Engineer: The target is a GTA-gp10 family protein from Pelagibacterium, possibly a single domain of it.

Target sequence: MAIPTKGEHTVTVGAGEFTLAFTLGACAAIEGQFEGRGLQSILADVQGDDPKVTTLLVIIWAGLKKHHSLTLDEVGDLVTMEEAPLWGEAIAKGLASGSSEARGEANPRKAAKAR

Starting antibody Fv, with VH and VL each numbered sequentially: VH: EVQLVESGGGLIQPGGSLRLSCVVSGFTIRKYAMSWIRQAPGKGLEWVSVILPGGNTRYADSVKGRFTISRDSSQNTLYLQMNSLRAEDTAVYYCARASSYFAAWGQGTLVTVSS VL: DIQMTQSPSPLSASVGDRVTITCQASQDIRINVNWYQQKPGKAPKLLIHDASILEAGVPSRFSGSGSGTDFTFTISSLQPEDIATYYCQQGYFMPVTFGGGTKVEIK

Computed backbone of the complex, before any changes:
Amino acid sequence: MAIPTKGEHTVTVGAGEFTLAFTLGACAAIEGQFEGRGLQSILADVQGDDPKVTTLLVIIWAGLKKHHSLTLDEVGDLVTMEEAPLWGEAIAKGLASGSSEARGEANPRKAAKAR
Amino acid sequence: EVQLVESGGGLIQPGGSLRLSCVVSGFTIRKYAMSWIRQAPGKGLEWVSVILPGGNTRYADSVKGRFTISRDSSQNTLYLQMNSLRAEDTAVYYCARASSYFAAWGQGTLVTVSS
Amino acid sequence: DIQMTQSPSPLSASVGDRVTITCQASQDIRINVNWYQQKPGKAPKLLIHDASILEAGVPSRFSGSGSGTDFTFTISSLQPEDIATYYCQQGYFMPVTFGGGTKVEIK
């Protein structure tokens, strides 16, 4: 198993181990499913108290395209409602990890003694 | 290096049975969707069946009830059991990795169903 | 099932020509079209997935575009080694389906 690269996160569920990758292509695929809506609007559908299951499935499906190449209805067979929180957490980490790449993480304060 | 090698094709009479094998190296088949795709002589490509990482299977309507896809993870081998064969099943059978698109293919094995 | 209709078939062109193959889906499949090259006696080879993404090692003269129901595959300057049959395929919903193929020949 390769170490996940920037913007990639692995989730383990009953069906196995899966790697989500939220590339620009994945984000474009999500937007393409929801004509006229931008990514932030779409993500709002899954962040509240009553998340839309169909929108969650599209996000998972798009995130799996790079490494797993599944059809949308196959992703529907893969994801159980019991495991939906695991997928939600992996999505949140994958999208947050993509944001943090712009900062270029420096090493921890190994030079703290020189203060 | 990824390799997929099919075997088990041959000449069979209508109503007969064959089992195709696809020995895989370079990746663990249990981690991926695995598919069979066929091509009748001089004709186009037709998807036949898929087995998902979790073990769920799907079949083309033309083969449903007659063909069974399976795998042996310890031997890294995909199978297609073909029963009640018909003349229209005559084709080269390819194994391929994944489901939405197929980046890795075997060389194919010919099945001929003829009186 | 989602039907995929390719045109033209066959297609004759000269070395150096720009070659265009189209594929139409029977319903909206967004960008979920893939393109394969198949030479006689060989397995298909994936060139492009999700309308426009080139597989690693595929020459840049190959490209794809489109969304919805209408998709285009282009060879910008046909080479002798590009003589093959080309297939489109939708990967949106099961069963995944292929176009009928376009055989590209040299004039």
């Amino acid at each position: 198993m390769a170490i996940p690269t920037k913007g990639e996160h692995t989730v383990t569920v009953g069906a196995g181990e899966f790697t989500l990758a939220f590339t620009l292509g994945a984000c474009a695929a999500i937007e393409g499913q929801f004509e006229g809506r931008g990514l932030q609007s779409i993500l709002a559908d899954v962040q509240g108290d009553d998340p839309k299951v169909t929108t969650l499935l599209v996000i998972i499906w798009a995130g799996l395209k790079k490494h797993h190449s599944l059809t949308l209805d196959e992703v529907g067979d893969l994801v159980t409602m019991e495991e939906a929180p695991l997928w939600g957490e992996a999505i949140a980490k994958g999208l947050a990890s993509g944001s943090s790449e712009a900062r270029g993480e420096a090493n921890p304060r190994k030079a703290a003694k020189a203060r | 290096e990824v390799q997929l090698v099919e075997s088990g094709g041959g000449l069979i009479q209508p109503g007969g049975s064959l089992r195709l094998s696809c020995v895989v190296s370079g990746f663990t088949i249990r981690k991926y969707a695995m598919s069979w795709i066929r091509q009748a002589p001089g004709k186009g490509l037709e998807w036949v069946s898929v087995i998902l990482p979790g073990g769920n299977t799907r079949y083309a309507d033309s083969v449903k009830g007659r063909f069974t896809i399976s795998r042996d993870s310890s031997q890294n081998t995909l199978y297609l059991q073909m029963n009640s064969l018909r003349a229209e099943d005559t084709a080269v059978y390819y194994c391929a990795r994944a489901s939405s698109y197929f980046a890795a293919w075997g060389q194919g094995t010919l099945v001929t169903v003829s009186s | 099932d989602i039907q995929m209709t390719q045109s033209p078939s066959p297609l004759s062109a000269s070395v150096g020509d720009r070659v265009t193959i189209t594929c139409q889906a029977s319903q909206d499949i967004r960008i979920n079209v893939n393109w394969y090259q198949q030479k006689p006696g060989k397995a298909p080879k994936l060139l492009i997935h999700d309308a426009s993404i080139l597989e690693a090692g595929v020459p840049s003269r190959f490209s794809g575009s489109g969304s919805g129901t209408d998709f285009t595959f282009t060879i910008s300057s046909l080479q002798p080694e590009d003589i093959a049959t080309y297939y489109c395929q939708q990967g949106y919903f099961m069963p995944v389906t292929f176009g009928g193929g376009t055989k590209v020949e040299i004039k």

Analyst: All the structures and binding effects here come from computation, with nothing measured.

Engineer: What happens with VH P53V, in CDR-H2?

Analyst: It is predicted to diminish binding sharply. VH Pro53 rests against Phe18 on a target strand, and with valine there is no reliable bound structure. Both are small and nonpolar, so proline's ring probably matters for holding the loop in shape.

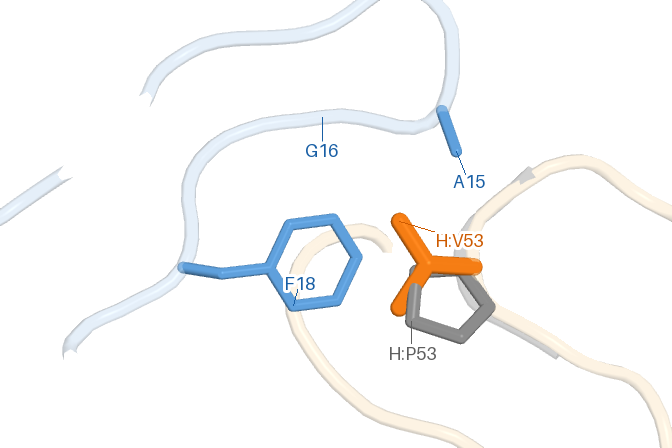
VH P53V overlaid on the earlier pose near target Ala15, Gly16 and Phe18, with the old side chain gray, the new one orange and target residues blue. Each close-up shows one of several predicted models, with close polar atoms joined by dashes; a bond that most other predictions lack is treated as absent in the text.

Engineer: How about VL Y92H/F93Y, in CDR-L3?

Analyst: Computed binding goes far down, and the docking becomes uncertain. In the starting design, VL Tyr92 hydrogen-bonds to target Gln33, lies against Trp61 and Leu72, and pairs backbones with Leu72. VL Phe93 touches target Leu72 and Asp73. The shorter histidine may fail to span tyrosine's partners, though either edit could be responsible.

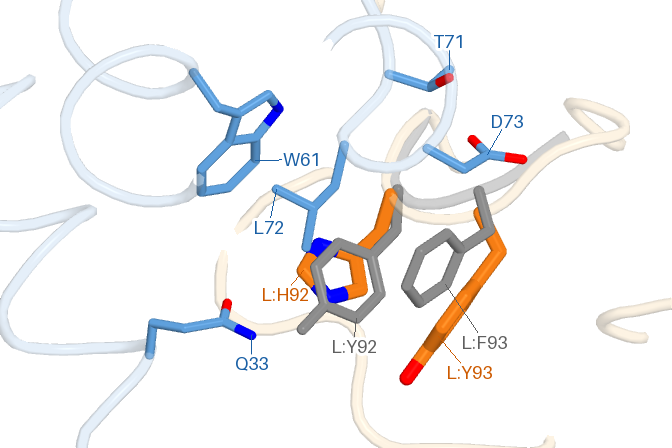
VL Y92H/F93Y overlaid on the earlier pose beside target Gln33, Trp61, Leu72 and Asp73.

Engineer: And VL D50E/F93W, in CDR-L2 and CDR-L3?

Analyst: That candidate is a much poorer predicted binder, with no dependable placement on the target. VL Asp50 forms a salt bridge with target Lys65, and glutamate keeps the charge but adds length. Tryptophan adds bulk beside target Leu72 and Asp73. Either enlargement might spoil the fit.

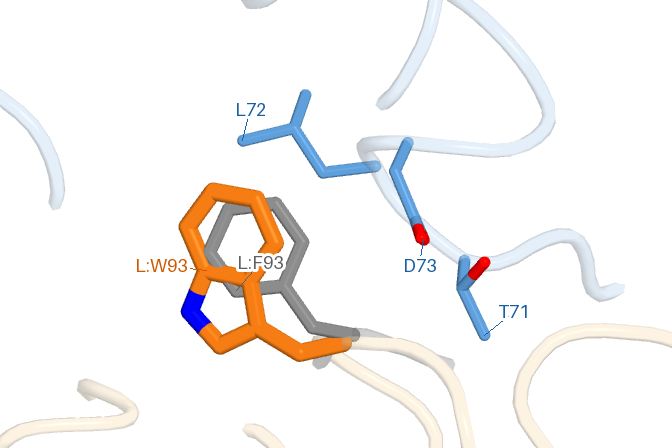
VL F93W overlaid on the earlier pose near target Thr71, Leu72 and Asp73.

Engineer: What does VH S99V do in CDR-H3?

Analyst: Computed binding drops steeply. VH Ser99 pairs its backbone with target Ser69, touches Leu70 and hydrogen-bonds to Glu74. Valine has no hydroxyl to offer that carboxylate, and its branch may crowd the target loop. That is an inference, since the candidate has no trustworthy pose.

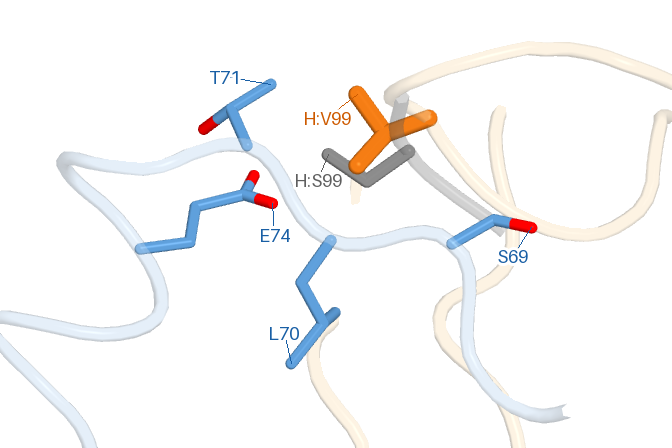
VH S99V with target Ser69, Leu70, Thr71 and Glu74.

Engineer: Suppose we pair VH S99D with VL M94D, in CDR-L3?

Analyst: The pair is predicted to diminish binding greatly. VH Asp99 keeps the backbone bond to target Ser69 but puts negative charge beside Glu74. VL Met94 lay against target Thr71, Asp73 and Glu74; its replacement hydrogen-bonds to Thr71 but sits near both acids. The salt bridge from VH Arg58 to target Asp73 also disappears. Repulsion from this acidic helix is the likely cause.

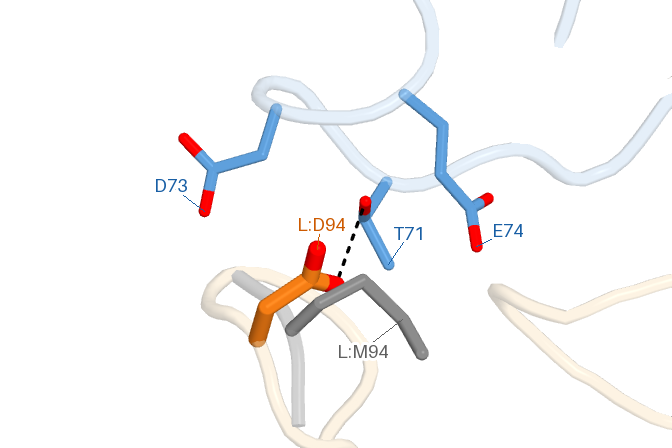
VL M94D beside target Thr71, Asp73 and Glu74.

Engineer: What about VH A33Y/S99A, in CDR-H1 and CDR-H3?

Analyst: It is a far poorer predicted binder, and its position on the target is unresolved. VH Ala33 only grazes target Leu70, yet there may be no room for a tyrosine ring. Alanine at VH 99 also removes the hydroxyl that bonds to target Glu74. The two effects can't be separated.

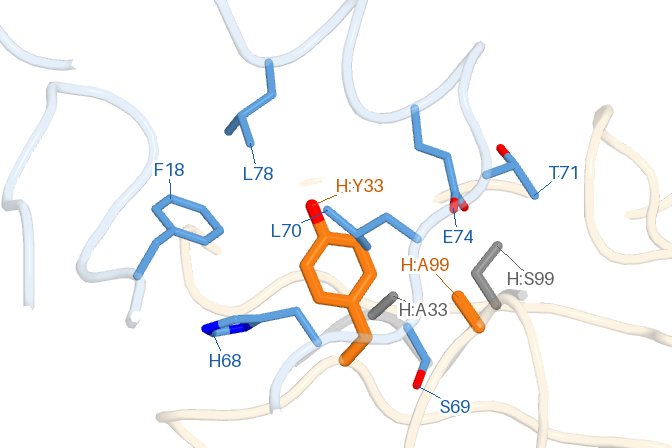
VH A33Y/S99A near target Phe18, Ser69, Leu70 and Glu74.

Engineer: How does VL R30Y/G91D fare, in CDR-L1 and CDR-L3?

Analyst: Computed binding goes down a long way, leaving no credible docked arrangement. VL Arg30 leans on target Gln33, while VL Gly91 just brushes Thr71. Aspartate may force charge into a spot suited to a tiny residue, but the tyrosine could contribute too.

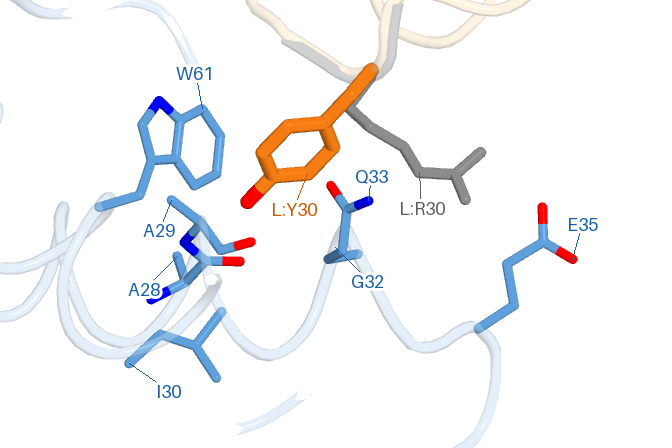
VL R30Y overlaid on the earlier pose near target Ala29, Gly32, Gln33 and Trp61.

Engineer: What comes of VH N56K, in CDR-H2?

Analyst: It is predicted to boost binding, and becomes the best design so far. Both asparagine and lysine make only glancing contact with target Asp77. Elsewhere, VH Ala98 gains contact with target Ser69, while VL Asn32 loses its hydrogen bond to Lys65 and VL Met94 its packing against Asp73. These shifts don't explain the gain, though positive charge near the acidic helix may help at a distance.

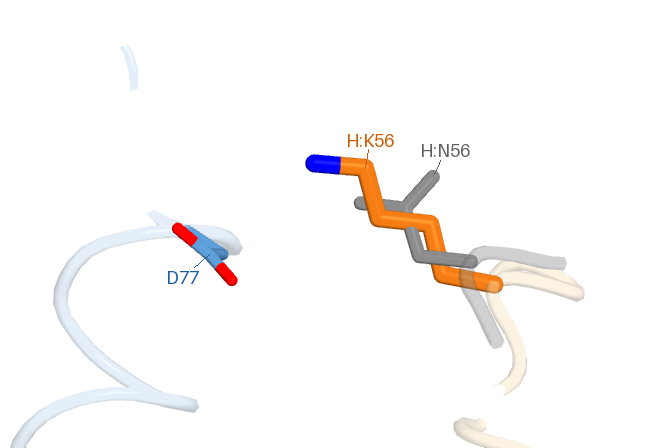
VH N56K and target Asp77.

Engineer: With that lysine kept, what about VL F93L/M94S?

Analyst: Computed binding goes up, so both edits join the best design so far. VL Leu93 still touches target Asp73 but gives up Leu72. VL Ser94 keeps the backbone hydrogen bond to Asp73 and sheds methionine's contacts with Thr71 and Glu74. Meanwhile, VH Arg58 settles against target Glu74. Smaller side chains may suit this charged surface better, though neither edit can be credited alone.

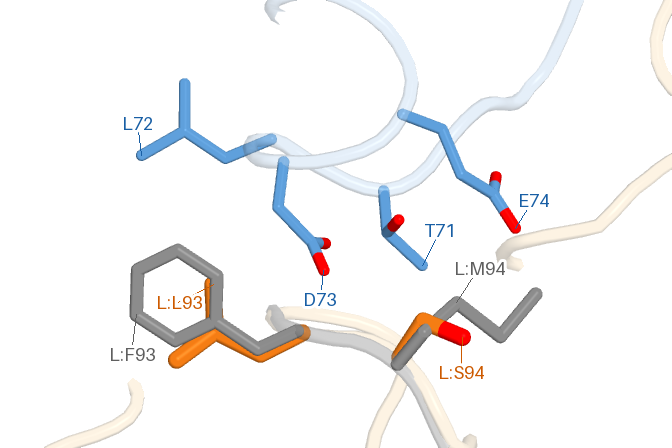
VL F93L/M94S along target Thr71, Leu72, Asp73 and Glu74.

Engineer: And adding VH K31R/S100G, in CDR-H1 and CDR-H3?

Analyst: This is a better predicted binder, and it takes over as the best design so far. VH Lys31 had only a salt bridge to target Glu17. Arginine keeps it and adds hydrogen bonds to the Glu17 backbone and Thr19, plus one from its own backbone to His68. VH Gly100 loses serine's packing along target Ser69, Leu70 and Thr71 but retains the backbone pairing with Ser69. Arginine's multiple hydrogen-bond donors plausibly suit the strand, although glycine's share is unknown.

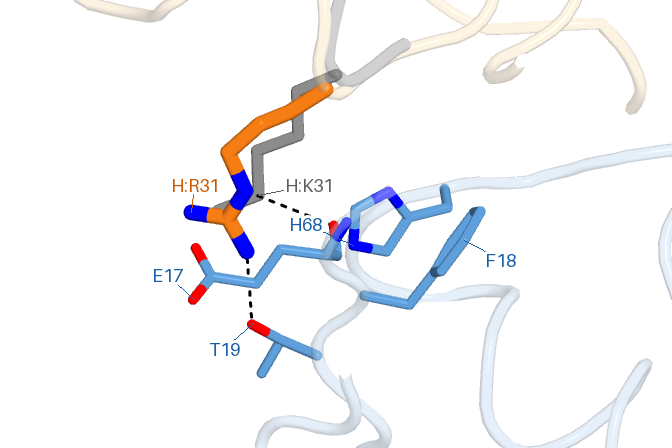
VH K31R with target Glu17, Phe18, Thr19 and His68.

Engineer: On that background, what does VH A33V/L52V do?

Analyst: It is predicted to diminish binding, so neither edit stays. VH Val33 sits more snugly on target Leu70, and VH Lys56 closes in on Asp77. But shortening VH Leu52 in CDR-H2 forfeits its contact with target Glu74. VH Arg31 also loses its bonds to the Glu17 backbone and Thr19, and VH Tyr32 leaves target His67. The local gains apparently come at the cost of unsettling CDR-H1.

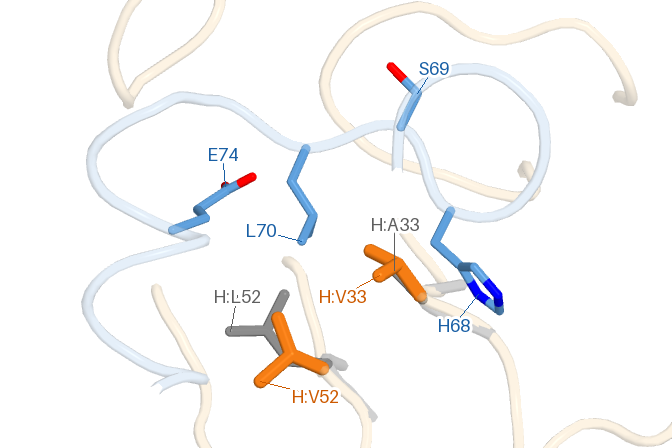
VH A33V/L52V near target His68, Ser69, Leu70 and Glu74.

Engineer: What about VH Y101F, in CDR-H3, together with VL D50Y?

Analyst: Computed binding goes down from the best design so far. VH Phe101 keeps its packing but lacks the hydroxyl that bonded to the backbone of target Lys65. VL Tyr50 touches target Ala29 and Lys65 but cannot form the salt bridge. Hydrogen bonds from VL Asn32 to Lys65, present again in the best design so far, and from VL Tyr92 to Gln33 vanish too. Ring packing seems a poor substitute for these polar partners.

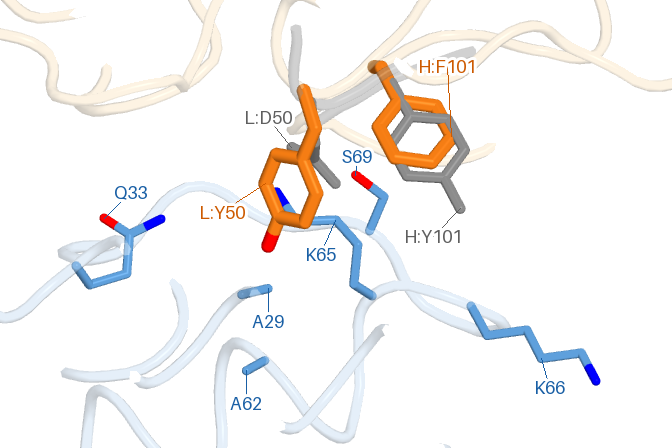
VH Y101F and VL D50Y around target Ala29, Gln33, Lys65 and Ser69.

Engineer: How about VH G100F with VL R30Y?

Analyst: The result is a poorer predicted binder than the best design so far. VH Phe100 keeps its backbone pairing and adds contact with target Lys65, Ser69 and Leu70, while VL Tyr30 reaches Gly32 as well as Gln33. VH Tyr101 loses its packing against target Lys65, perhaps displaced by the new ring. With so much contact added, the decline has no clear explanation.

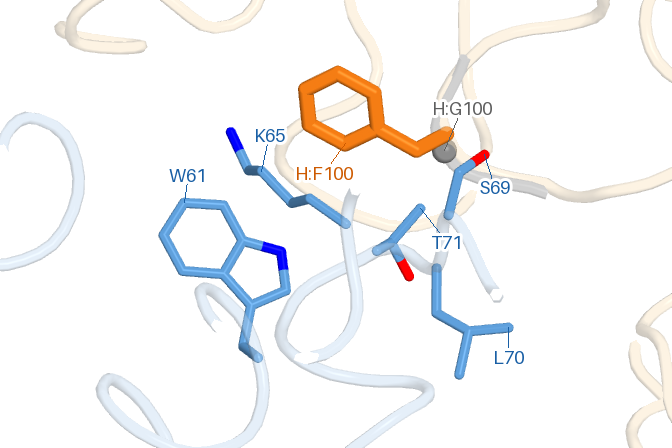
VH G100F among target Trp61, Lys65, Ser69, Leu70 and Thr71.

Engineer: And VH Y32W with VL V96Y, in CDR-H1 and CDR-L3?

Analyst: Computed binding falls far below the best design so far. VH Trp32 extends tyrosine's contacts with target His67 and His68 to Ser69. VL Tyr96 hydrogen-bonds to target Thr71 and Glu74, where valine only skimmed Thr71. However, CDR-H3 loses its grip: VH Ala98 leaves target Ser69, VH Ser99 leaves Leu70, and VH Gly100 loses its backbone bond to Ser69. The added bulk may pry these two loops apart.

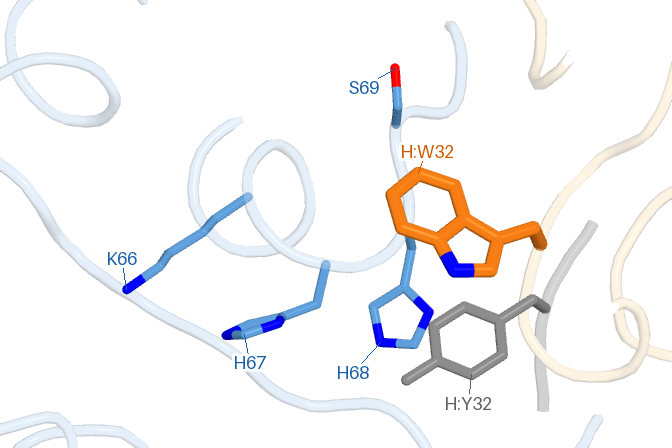
VH Y32W beside target Lys66, His67, His68 and Ser69.

Engineer: What is the effect of VH R58K/S99R, in CDR-H2 and CDR-H3?

Analyst: These edits are predicted to diminish binding, and both are dropped. VH Arg58 forms salt bridges with target Asp73 and Asp77, whereas lysine pairs with Asp73 and Glu74. VH Arg99 keeps the backbone bond to target Ser69 and also bridges to Glu74, while VH Ala98 loses contact with Ser69. Drawing both charges to Glu74 at the expense of Asp77 may be a poor trade, even though the charges are complementary.

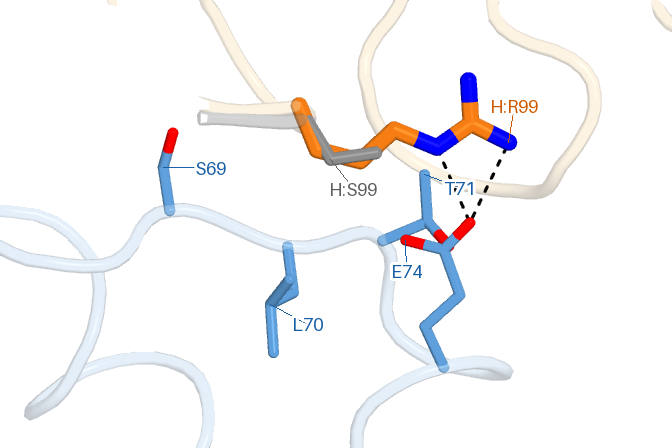
VH S99R with target Ser69, Leu70, Thr71 and Glu74.

Engineer: What about VL G91S/L93M?

Analyst: Computed binding is essentially unchanged, so the best design so far stands. VL Ser91, like glycine, only brushes target Leu70 and Thr71. VL Met93 adds contact with target Leu72 while keeping Asp73, with no evident benefit. Both positions seem to tolerate modest changes.

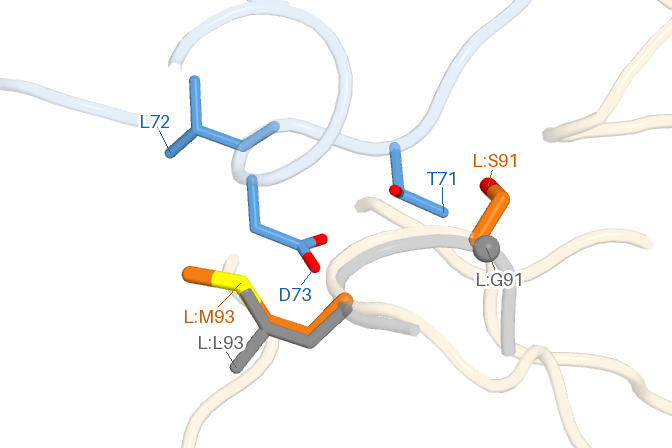
VL G91S/L93M near target Thr71, Leu72 and Asp73.

Engineer: Which design comes out best overall?

Analyst: The one carrying VH K31R/N56K/S100G and VL F93L/M94S. It is a far better predicted binder than the start, and its interface is modelled with confidence.

Final sequence: VH: EVQLVESGGGLIQPGGSLRLSCVVSGFTIRRYAMSWIRQAPGKGLEWVSVILPGGKTRYADSVKGRFTISRDSSQNTLYLQMNSLRAEDTAVYYCARASGYFAAWGQGTLVTVSS VL: DIQMTQSPSPLSASVGDRVTITCQASQDIRINVNWYQQKPGKAPKLLIHDASILEAGVPSRFSGSGSGTDFTFTISSLQPEDIATYYCQQGYLSPVTFGGGTKVEIK

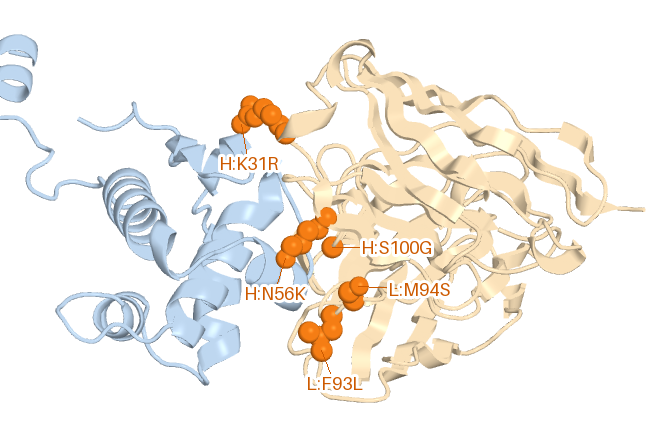
The whole final complex, with the target pale blue, the binder pale orange and side chains that differ from the start as orange spheres.

Engineer: So what does this target want from a binder?

Analyst: The predictions favor close backbone pairing between CDR-H3 and target Ser69, with serine at VH 99 bonding to Glu74 and a small residue at VH 100. They favor positive charge facing the target's acids: VH Arg31 at Glu17, VH Arg58 at Asp73 and Asp77, and VH Lys56 nearby. Target Lys65 is best served by polar partners, namely VL Asp50, VL Asn32 and the hydroxyl of VH Tyr101.

The favored packing comes from VH Pro53 on target Phe18, VH Leu52 on Glu74, and VL Tyr92 on Trp61 and Leu72. VL 93 suits leucine or methionine, with a small neutral residue at VL 94.

The predictions argue against replacing VH Pro53 or VH Ser99, placing acids beside target Asp73 and Glu74, or crowding the target's His68 to Thr71 loop with large rings. Much of that evidence comes from paired edits, so it is less certain for individual positions. Extra contacts are not expected to help when they cost the interface its existing hydrogen bonds.